Side-chain changes in a minibinder against Piscirickettsia pantothenate kinase

A largely helical protein surface on which nonpolar side chains lie among polar and charged ones poses a mixed chemical problem: a binder must cover the greasy groups without burying their polar neighbors unpaired. Such a site on pantothenate kinase from Piscirickettsia was the target of a 66-residue minibinder. All structures and effects on binding described here were computed, and none was measured at the bench.

Target sequence: MDFSQAEQTIAQISDTLDADHFDQVIPACHDSITLLEQVCAAIDAANQANYSKQLFFNDHVTLQRILTTAMETIFKCRAIQNSFEFQTLLIKEQELTVSSDSCNLHPEQTHTAIKQLINTSKTLHLQLIHLNNLVMTLLER

Starting binder: NRLIDMSKIGGIDYAEWKLAFNKRDKKVLREMKKDQPDKAEEIDEYLKELDEEDKEAEKFIKEERQ

Predicted structure:
Amino acid sequence: MDFSQAEQTIAQISDTLDADHFDQVIPACHDSITLLEQVCAAIDAANQANYSKQLFFNDHVTLQRILTTAMETIFKCRAIQNSFEFQTLLIKEQELTVSSDSCNLHPEQTHTAIKQLINTSKTLHLQLIHLNNLVMTLLER
Amino acid sequence: NRLIDMSKIGGIDYAEWKLAFNKRDKKVLREMKKDQPDKAEEIDEYLKELDEEDKEAEKFIKEERQ
């Protein structure tokens, strides 16, 4: 398998989570889940092949970069979950309108969109943990 | 350059994870030098890069806790 493609894919996922508007981040998270399934399948296939030899140095470096980028992305998912859970509490307690610049929706639609984003980011987070476990298996053989 | 803006992505928790991970990775790389001597110079340069990452992570943790 070409680990460089997996590295480019995880870097793309990490970059898309920097978006400032959560209605743009929701479809990015869904697309990222699909891409991660492909990356995990490719790494899992490499683990199942008779890959008993020590990794060449270049493959080790590439897998290291995949792991590091995945950890960065996990922390971004946690930041999304924490930030938007707080906004949900503000909507409920103060009946304040969340800024429409983030979503261009009414307050009730914004609350529903925030919950959807949190749930999708939790799914992405779990898949990133799975990827990390697969990559660690290769790095530590 | 492999330094990441640690204040953006997880702060001290990320920095501490990176230090622990780099420590394990250096052990693997030192064993790899024995098995791939034709790569020894490249491995040494990569080990140096990990040392620089560790210094930046340690500096970040120290400054953040003040």

In the starting model, binder helix 1 ran from target F75 and M71, past Q64, to H60 and F57. The following loop and helix 2 of the binder also met target F57. Each mutant was made from and compared with the reference, the best design up to that point. Mutations always refer to the binder.

The double mutant L29F/E42F was strongly disfavored by the calculation. Binder L29 in helix 1 and E42 in helix 2 had both rested against target F57, whereas the mutant could not be placed reliably. Two added rings may have crowded that phenylalanine, but their effects could not be separated.

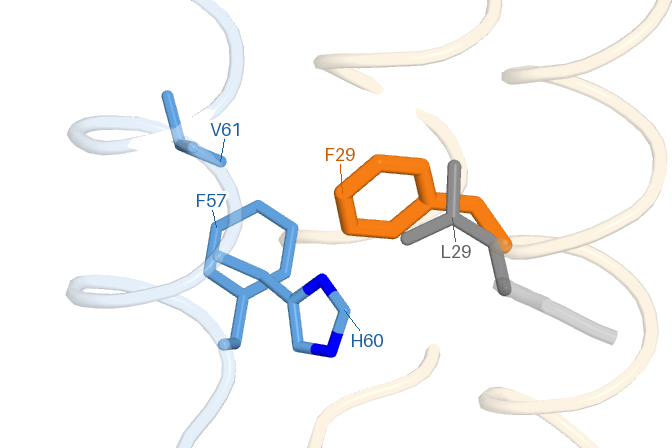
L29F beside target F57, H60 and V61, with the old side chain in gray, the new one in orange and target residues in blue. Only one of the repeated predictions is pictured each time, with dashes for its possible hydrogen bonds; the text counts only contacts that most of the models share.

D13F was predicted to be neutral and was not retained. The helix 1 aspartate had touched target F75 and formed a salt bridge with target R78; phenylalanine kept only the F75 contact. Aromatic packing may have offset the lost charge pair.

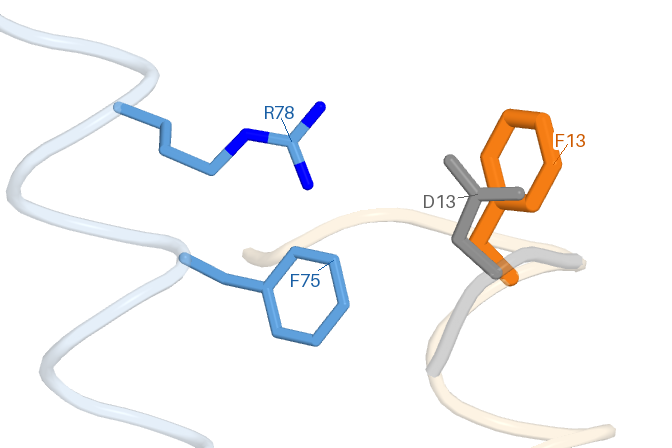
D13F with target F75 and R78.

Y14L came out ahead in the prediction and became the reference. Tyrosine at this helix 1 position had contacted target F75, while leucine reached M71 and E72 as well. The branched aliphatic group probably fitted this part of the target helix better, enough to outweigh the loss of binder I9 packing against target E72 and of the hydrogen bond from binder K18 to target T68.

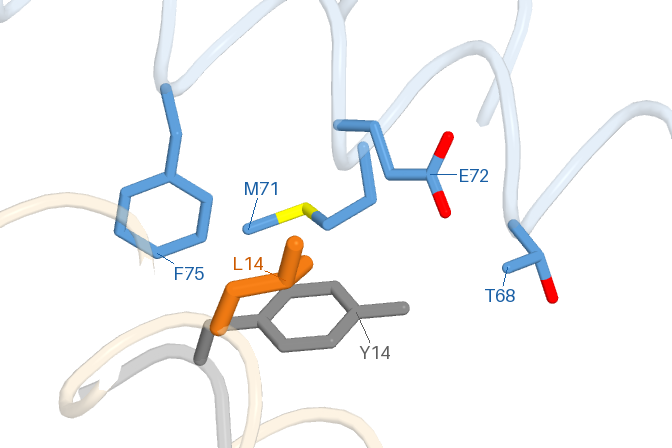
Y14L with target T68, M71, E72 and F75.

With I43L, the modelled interaction became much weaker. The helix 2 isoleucine had lain against target F57, and no dependable binding arrangement emerged with leucine. Because the two are isomers, the position of the branch seemed to matter beyond hydrophobicity alone.

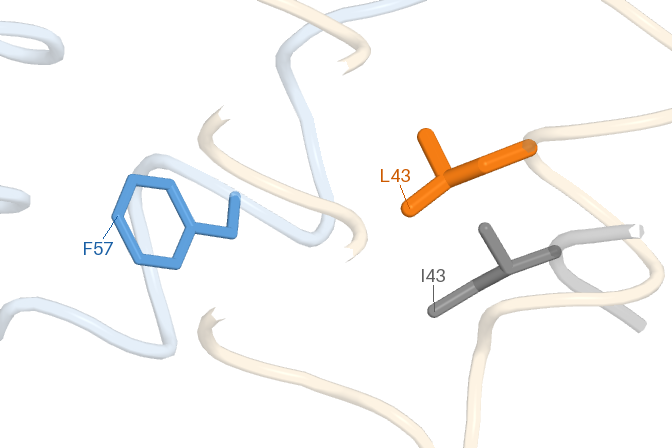
I43L with target F57.

The calculation was indifferent to V28S, and the reference stood. Valine in helix 1 had leaned on target H60, which serine only grazed, while binder L3 gained a contact with target F84. Either the valine contributed little or the distant gain compensated.

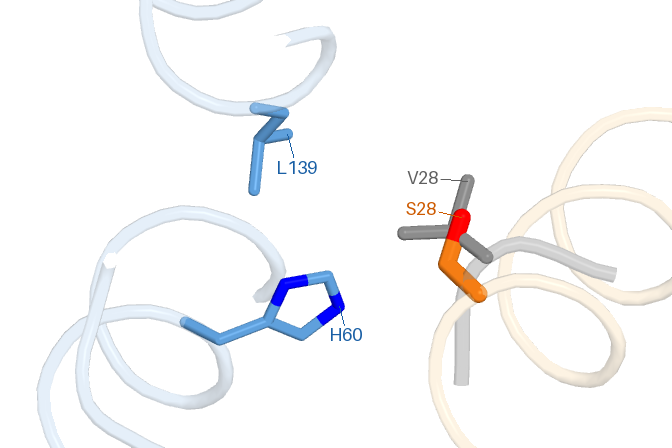
V28S with target H60 and L139.

M32R was predicted to be deleterious. Methionine, late in helix 1, had covered target F57 and H60; arginine instead hydrogen-bonded to H60. Binder V28 also left that histidine, and binder Q36 lost its hydrogen bonds to the backbone of target L55 and F57. The new polar contacts, including one from binder K18 to target T68, apparently did not repay this disruption.

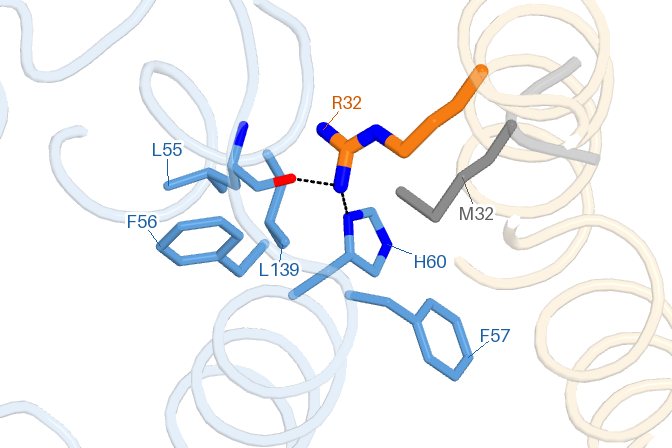
M32R with target L55, F56, F57 and H60.

K18L fell behind the reference in the prediction. The helix 1 lysine had only brushed target T68 and E72, but leucine made no persistent contact. Binder L14 also lost target E72, although binder M6 gained it and binder M32 reached target Q54. A positive charge near the glutamate may have helped even without close contact.

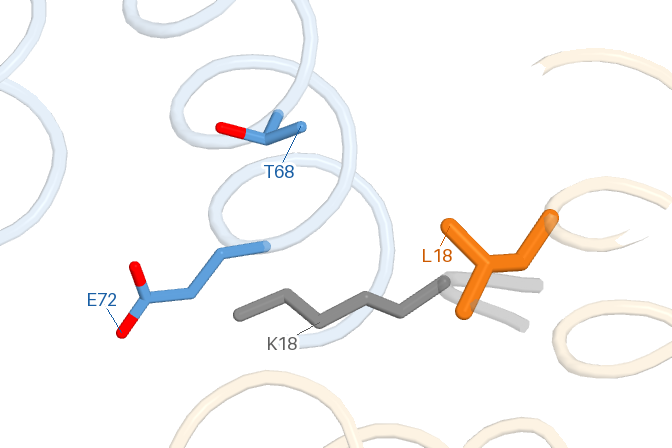
K18L with target T68 and E72.

The calculation heavily disfavored Y46M. Tyrosine had spanned target F57 and V61 from helix 2, and with methionine the binder's placement became uncertain. A flexible chain was probably a poor substitute for the broad, rigid ring.

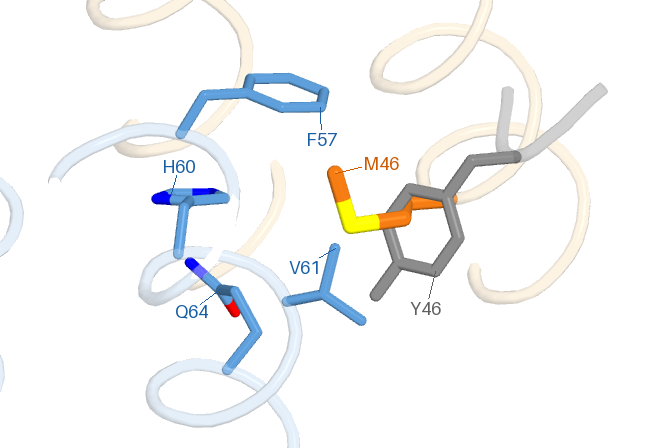
Y46M with target F57, H60, V61 and Q64.

W17L/R24Y, both in helix 1, came out far behind in the prediction. Tryptophan had covered target L67, T68 and M71, of which leucine retained only M71. Arginine had formed a salt bridge with target E140, whereas tyrosine found no stable partner. Either loss could have been responsible.

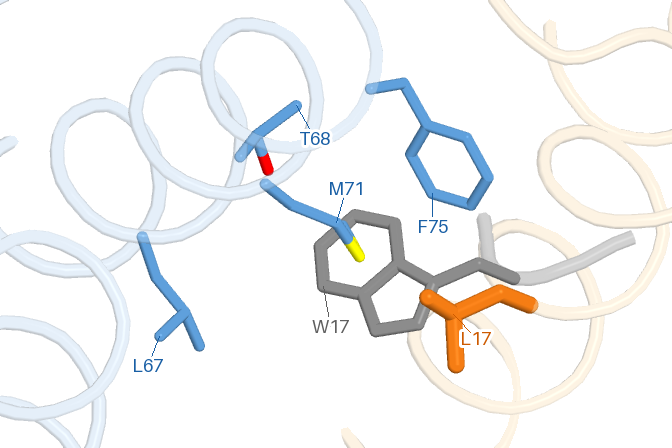
W17L with target L67, T68, M71 and F75.

K39R left the modelled interaction essentially unchanged and was not carried forward. Lysine, in the loop between the helices, had contacted target F57, while arginine merely skimmed target N58. The lysine contact therefore appeared dispensable.

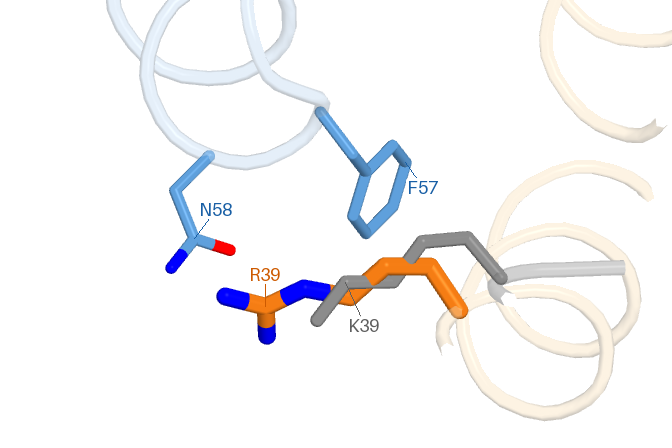
K39R with target F57 and N58.

L14R was disfavored by the calculation. Arginine preserved the contacts with target E72 and F75 but gave up M71, and a salt bridge between binder D13 and target R78 returned. Nonpolar contact with the methionine was seemingly worth more than a positive charge beside the glutamate.

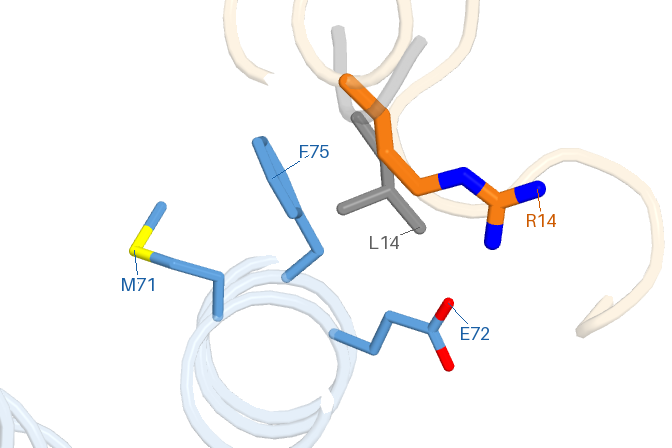
L14R with target M71, E72 and F75.

For L14E/R24F, the modelled interaction grew weaker. Glutamate kept target F75, lost the packing against M71 and E72, and brought its negative charge close to that of E72. Phenylalanine exchanged the salt bridge to target E140 for packing against M136, L139 and E140. Charge repulsion was a plausible cause, although neither mutation was tested alone.

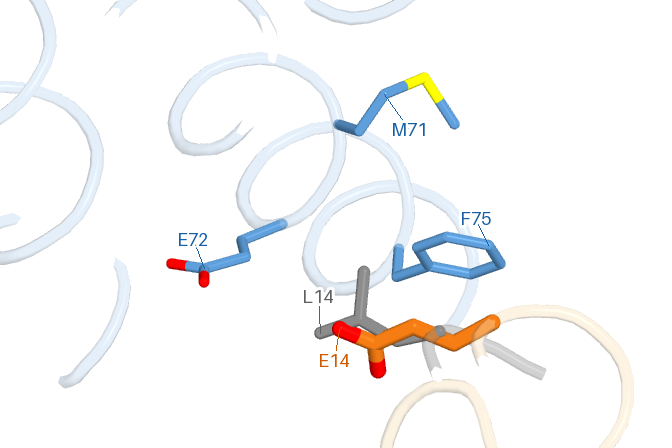
L14E with target M71, E72 and F75.

W17D was predicted to be deleterious. Aspartate remained against target M71 but did not reach L67 or T68, consistent with a need for a large side chain across this mostly nonpolar patch.

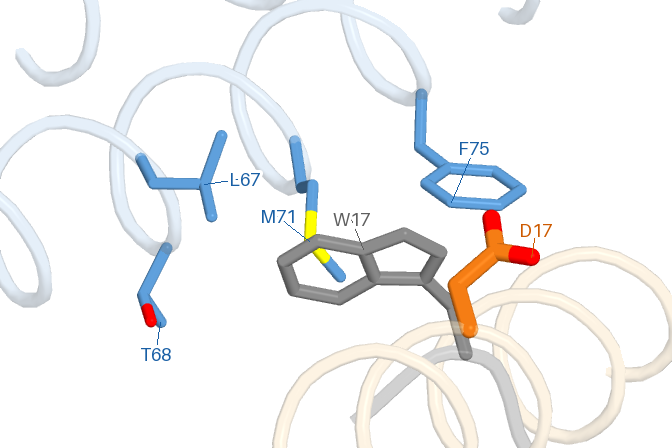
W17D with target L67, T68, M71 and F75.

L29F on its own came out behind in the prediction. Leucine in the reference touched target F57 and H60, and phenylalanine added V61. However, hydrogen bonds from binder D25 to target H60 and from binder Q36 to the target L55 backbone disappeared, while binder I4 gained target F84. The larger ring may have won its extra contact by displacing its polar neighbors.

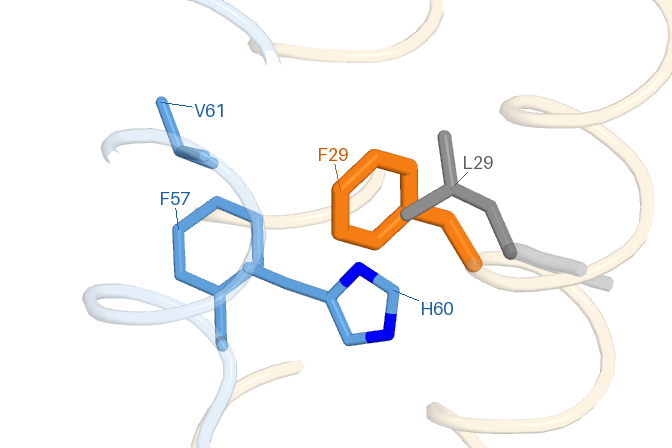
L29F with target F57, H60 and V61.

M32T was strongly disfavored by the calculation. The methionine contacts with target F57 and H60 vanished, and threonine formed no lasting replacement; a new contact between binder L3 and target F84 did not rescue it. Together with M32R, this suggested that the position needed both length and nonpolar character.

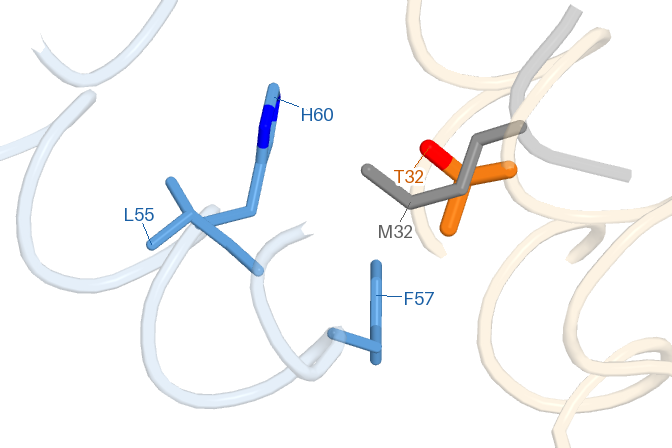
M32T with target L55, F57 and H60.

V28I was predicted to be beneficial and joined Y14L in the reference. Isoleucine kept target H60 and extended to E140, and the hydrogen bond from binder K18 to target T68 reappeared. Since serine had been neutral here, the advantage probably came from added reach more than from the original histidine contact.

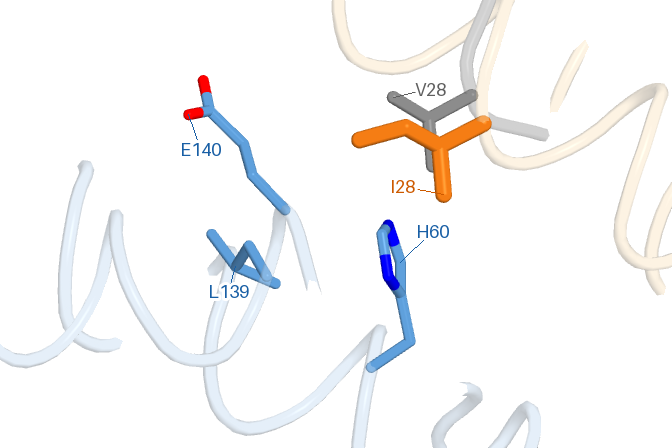
V28I with target H60, L139 and E140.

W17F made the modelled interaction far weaker. Like leucine and aspartate, phenylalanine held target M71 but lost L67 and T68. Binder K18, F21 and I28 also lost target T68, M136 and E140, respectively, although binder D25 gained a hydrogen bond and packing with target Q64. A smaller aromatic ring apparently could not replace the indole. The contacts did not explain why aspartate, in an earlier reference, had cost less.

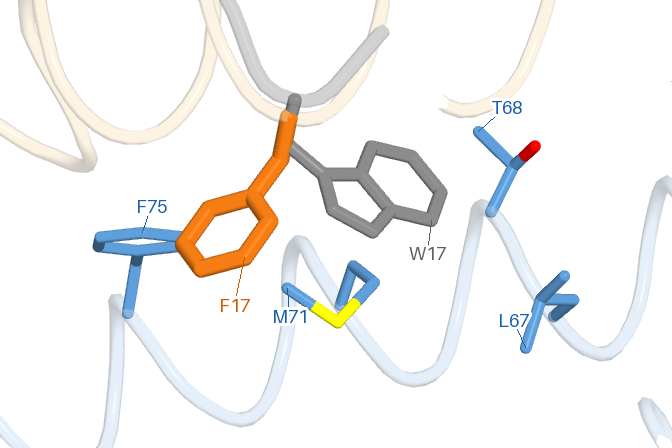
W17F with target L67, T68, M71 and F75.

I9Q/F21H, both in helix 1, was favored by the calculation and became the reference. Isoleucine had contacted target F75 and K76, whereas glutamine had no consistent partner. Phenylalanine had lain against target Q64, L67, M136 and L139; histidine kept L67 and hydrogen-bonded to Q64. Binder D25 also gained a hydrogen bond and packing with target Q64, and binder E49 formed a salt bridge with target R65. In exchange, binder W17, K18 and R24 lost their respective contacts with target L67, T68 and E140. Better polar pairing around the target glutamine may have outweighed these losses, but neither mutation could be credited alone.

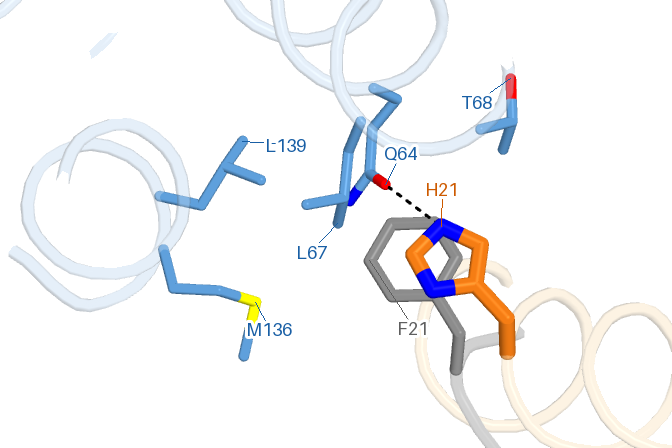
F21H with target Q64, L67, T68, M136 and L139.

The best design overall carried I9Q/Y14L/F21H/V28I. It came out far ahead of the starting binder in the prediction, and its interface was modelled with confidence.

Final binder: NRLIDMSKQGGIDLAEWKLAHNKRDKKILREMKKDQPDKAEEIDEYLKELDEEDKEAEKFIKEERQ

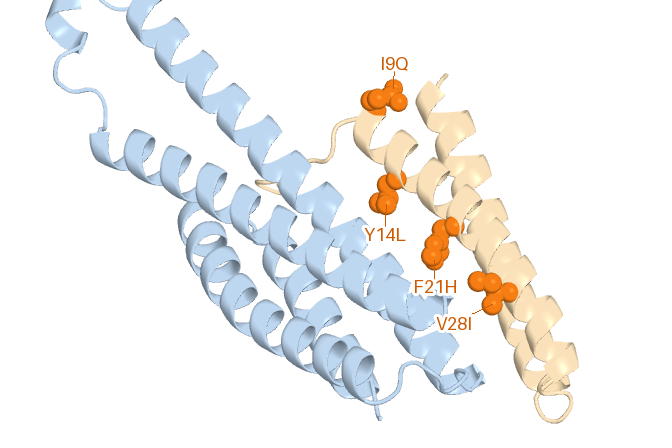
The final complex, with the target in pale blue, the binder in pale orange and the side chains changed from the start as orange spheres.

Taken together, the predictions favored a binder with two closely fitted nonpolar clusters and polar contacts between them. Around target F57, H60 and V61, they preferred leucine at binder position 29, a long nonpolar methionine at 32, isoleucine at 43 and an aromatic tyrosine at 46, with isoleucine at 28 alongside and binder Q36 bonded to the target backbone. Around target T68, M71 and F75, they preferred a full tryptophan ring system at binder position 17 and an aliphatic leucine at 14, with binder K18 supplying a positive charge that paired with target E72 in the final model. Between the clusters, binder H21 and D25 offered hydrogen bonds to target Q64, although the histidine was assessed only together with I9Q.

Binder positions 13 and 39 tolerated the one substitution tried at each. The predictions argued against shrinking position 17, placing a charge at 14 or 32, shortening 32, enlarging 29, replacing the lysine at 18 with a nonpolar group, or assuming that one hydrophobic shape could stand in for another beside target F57.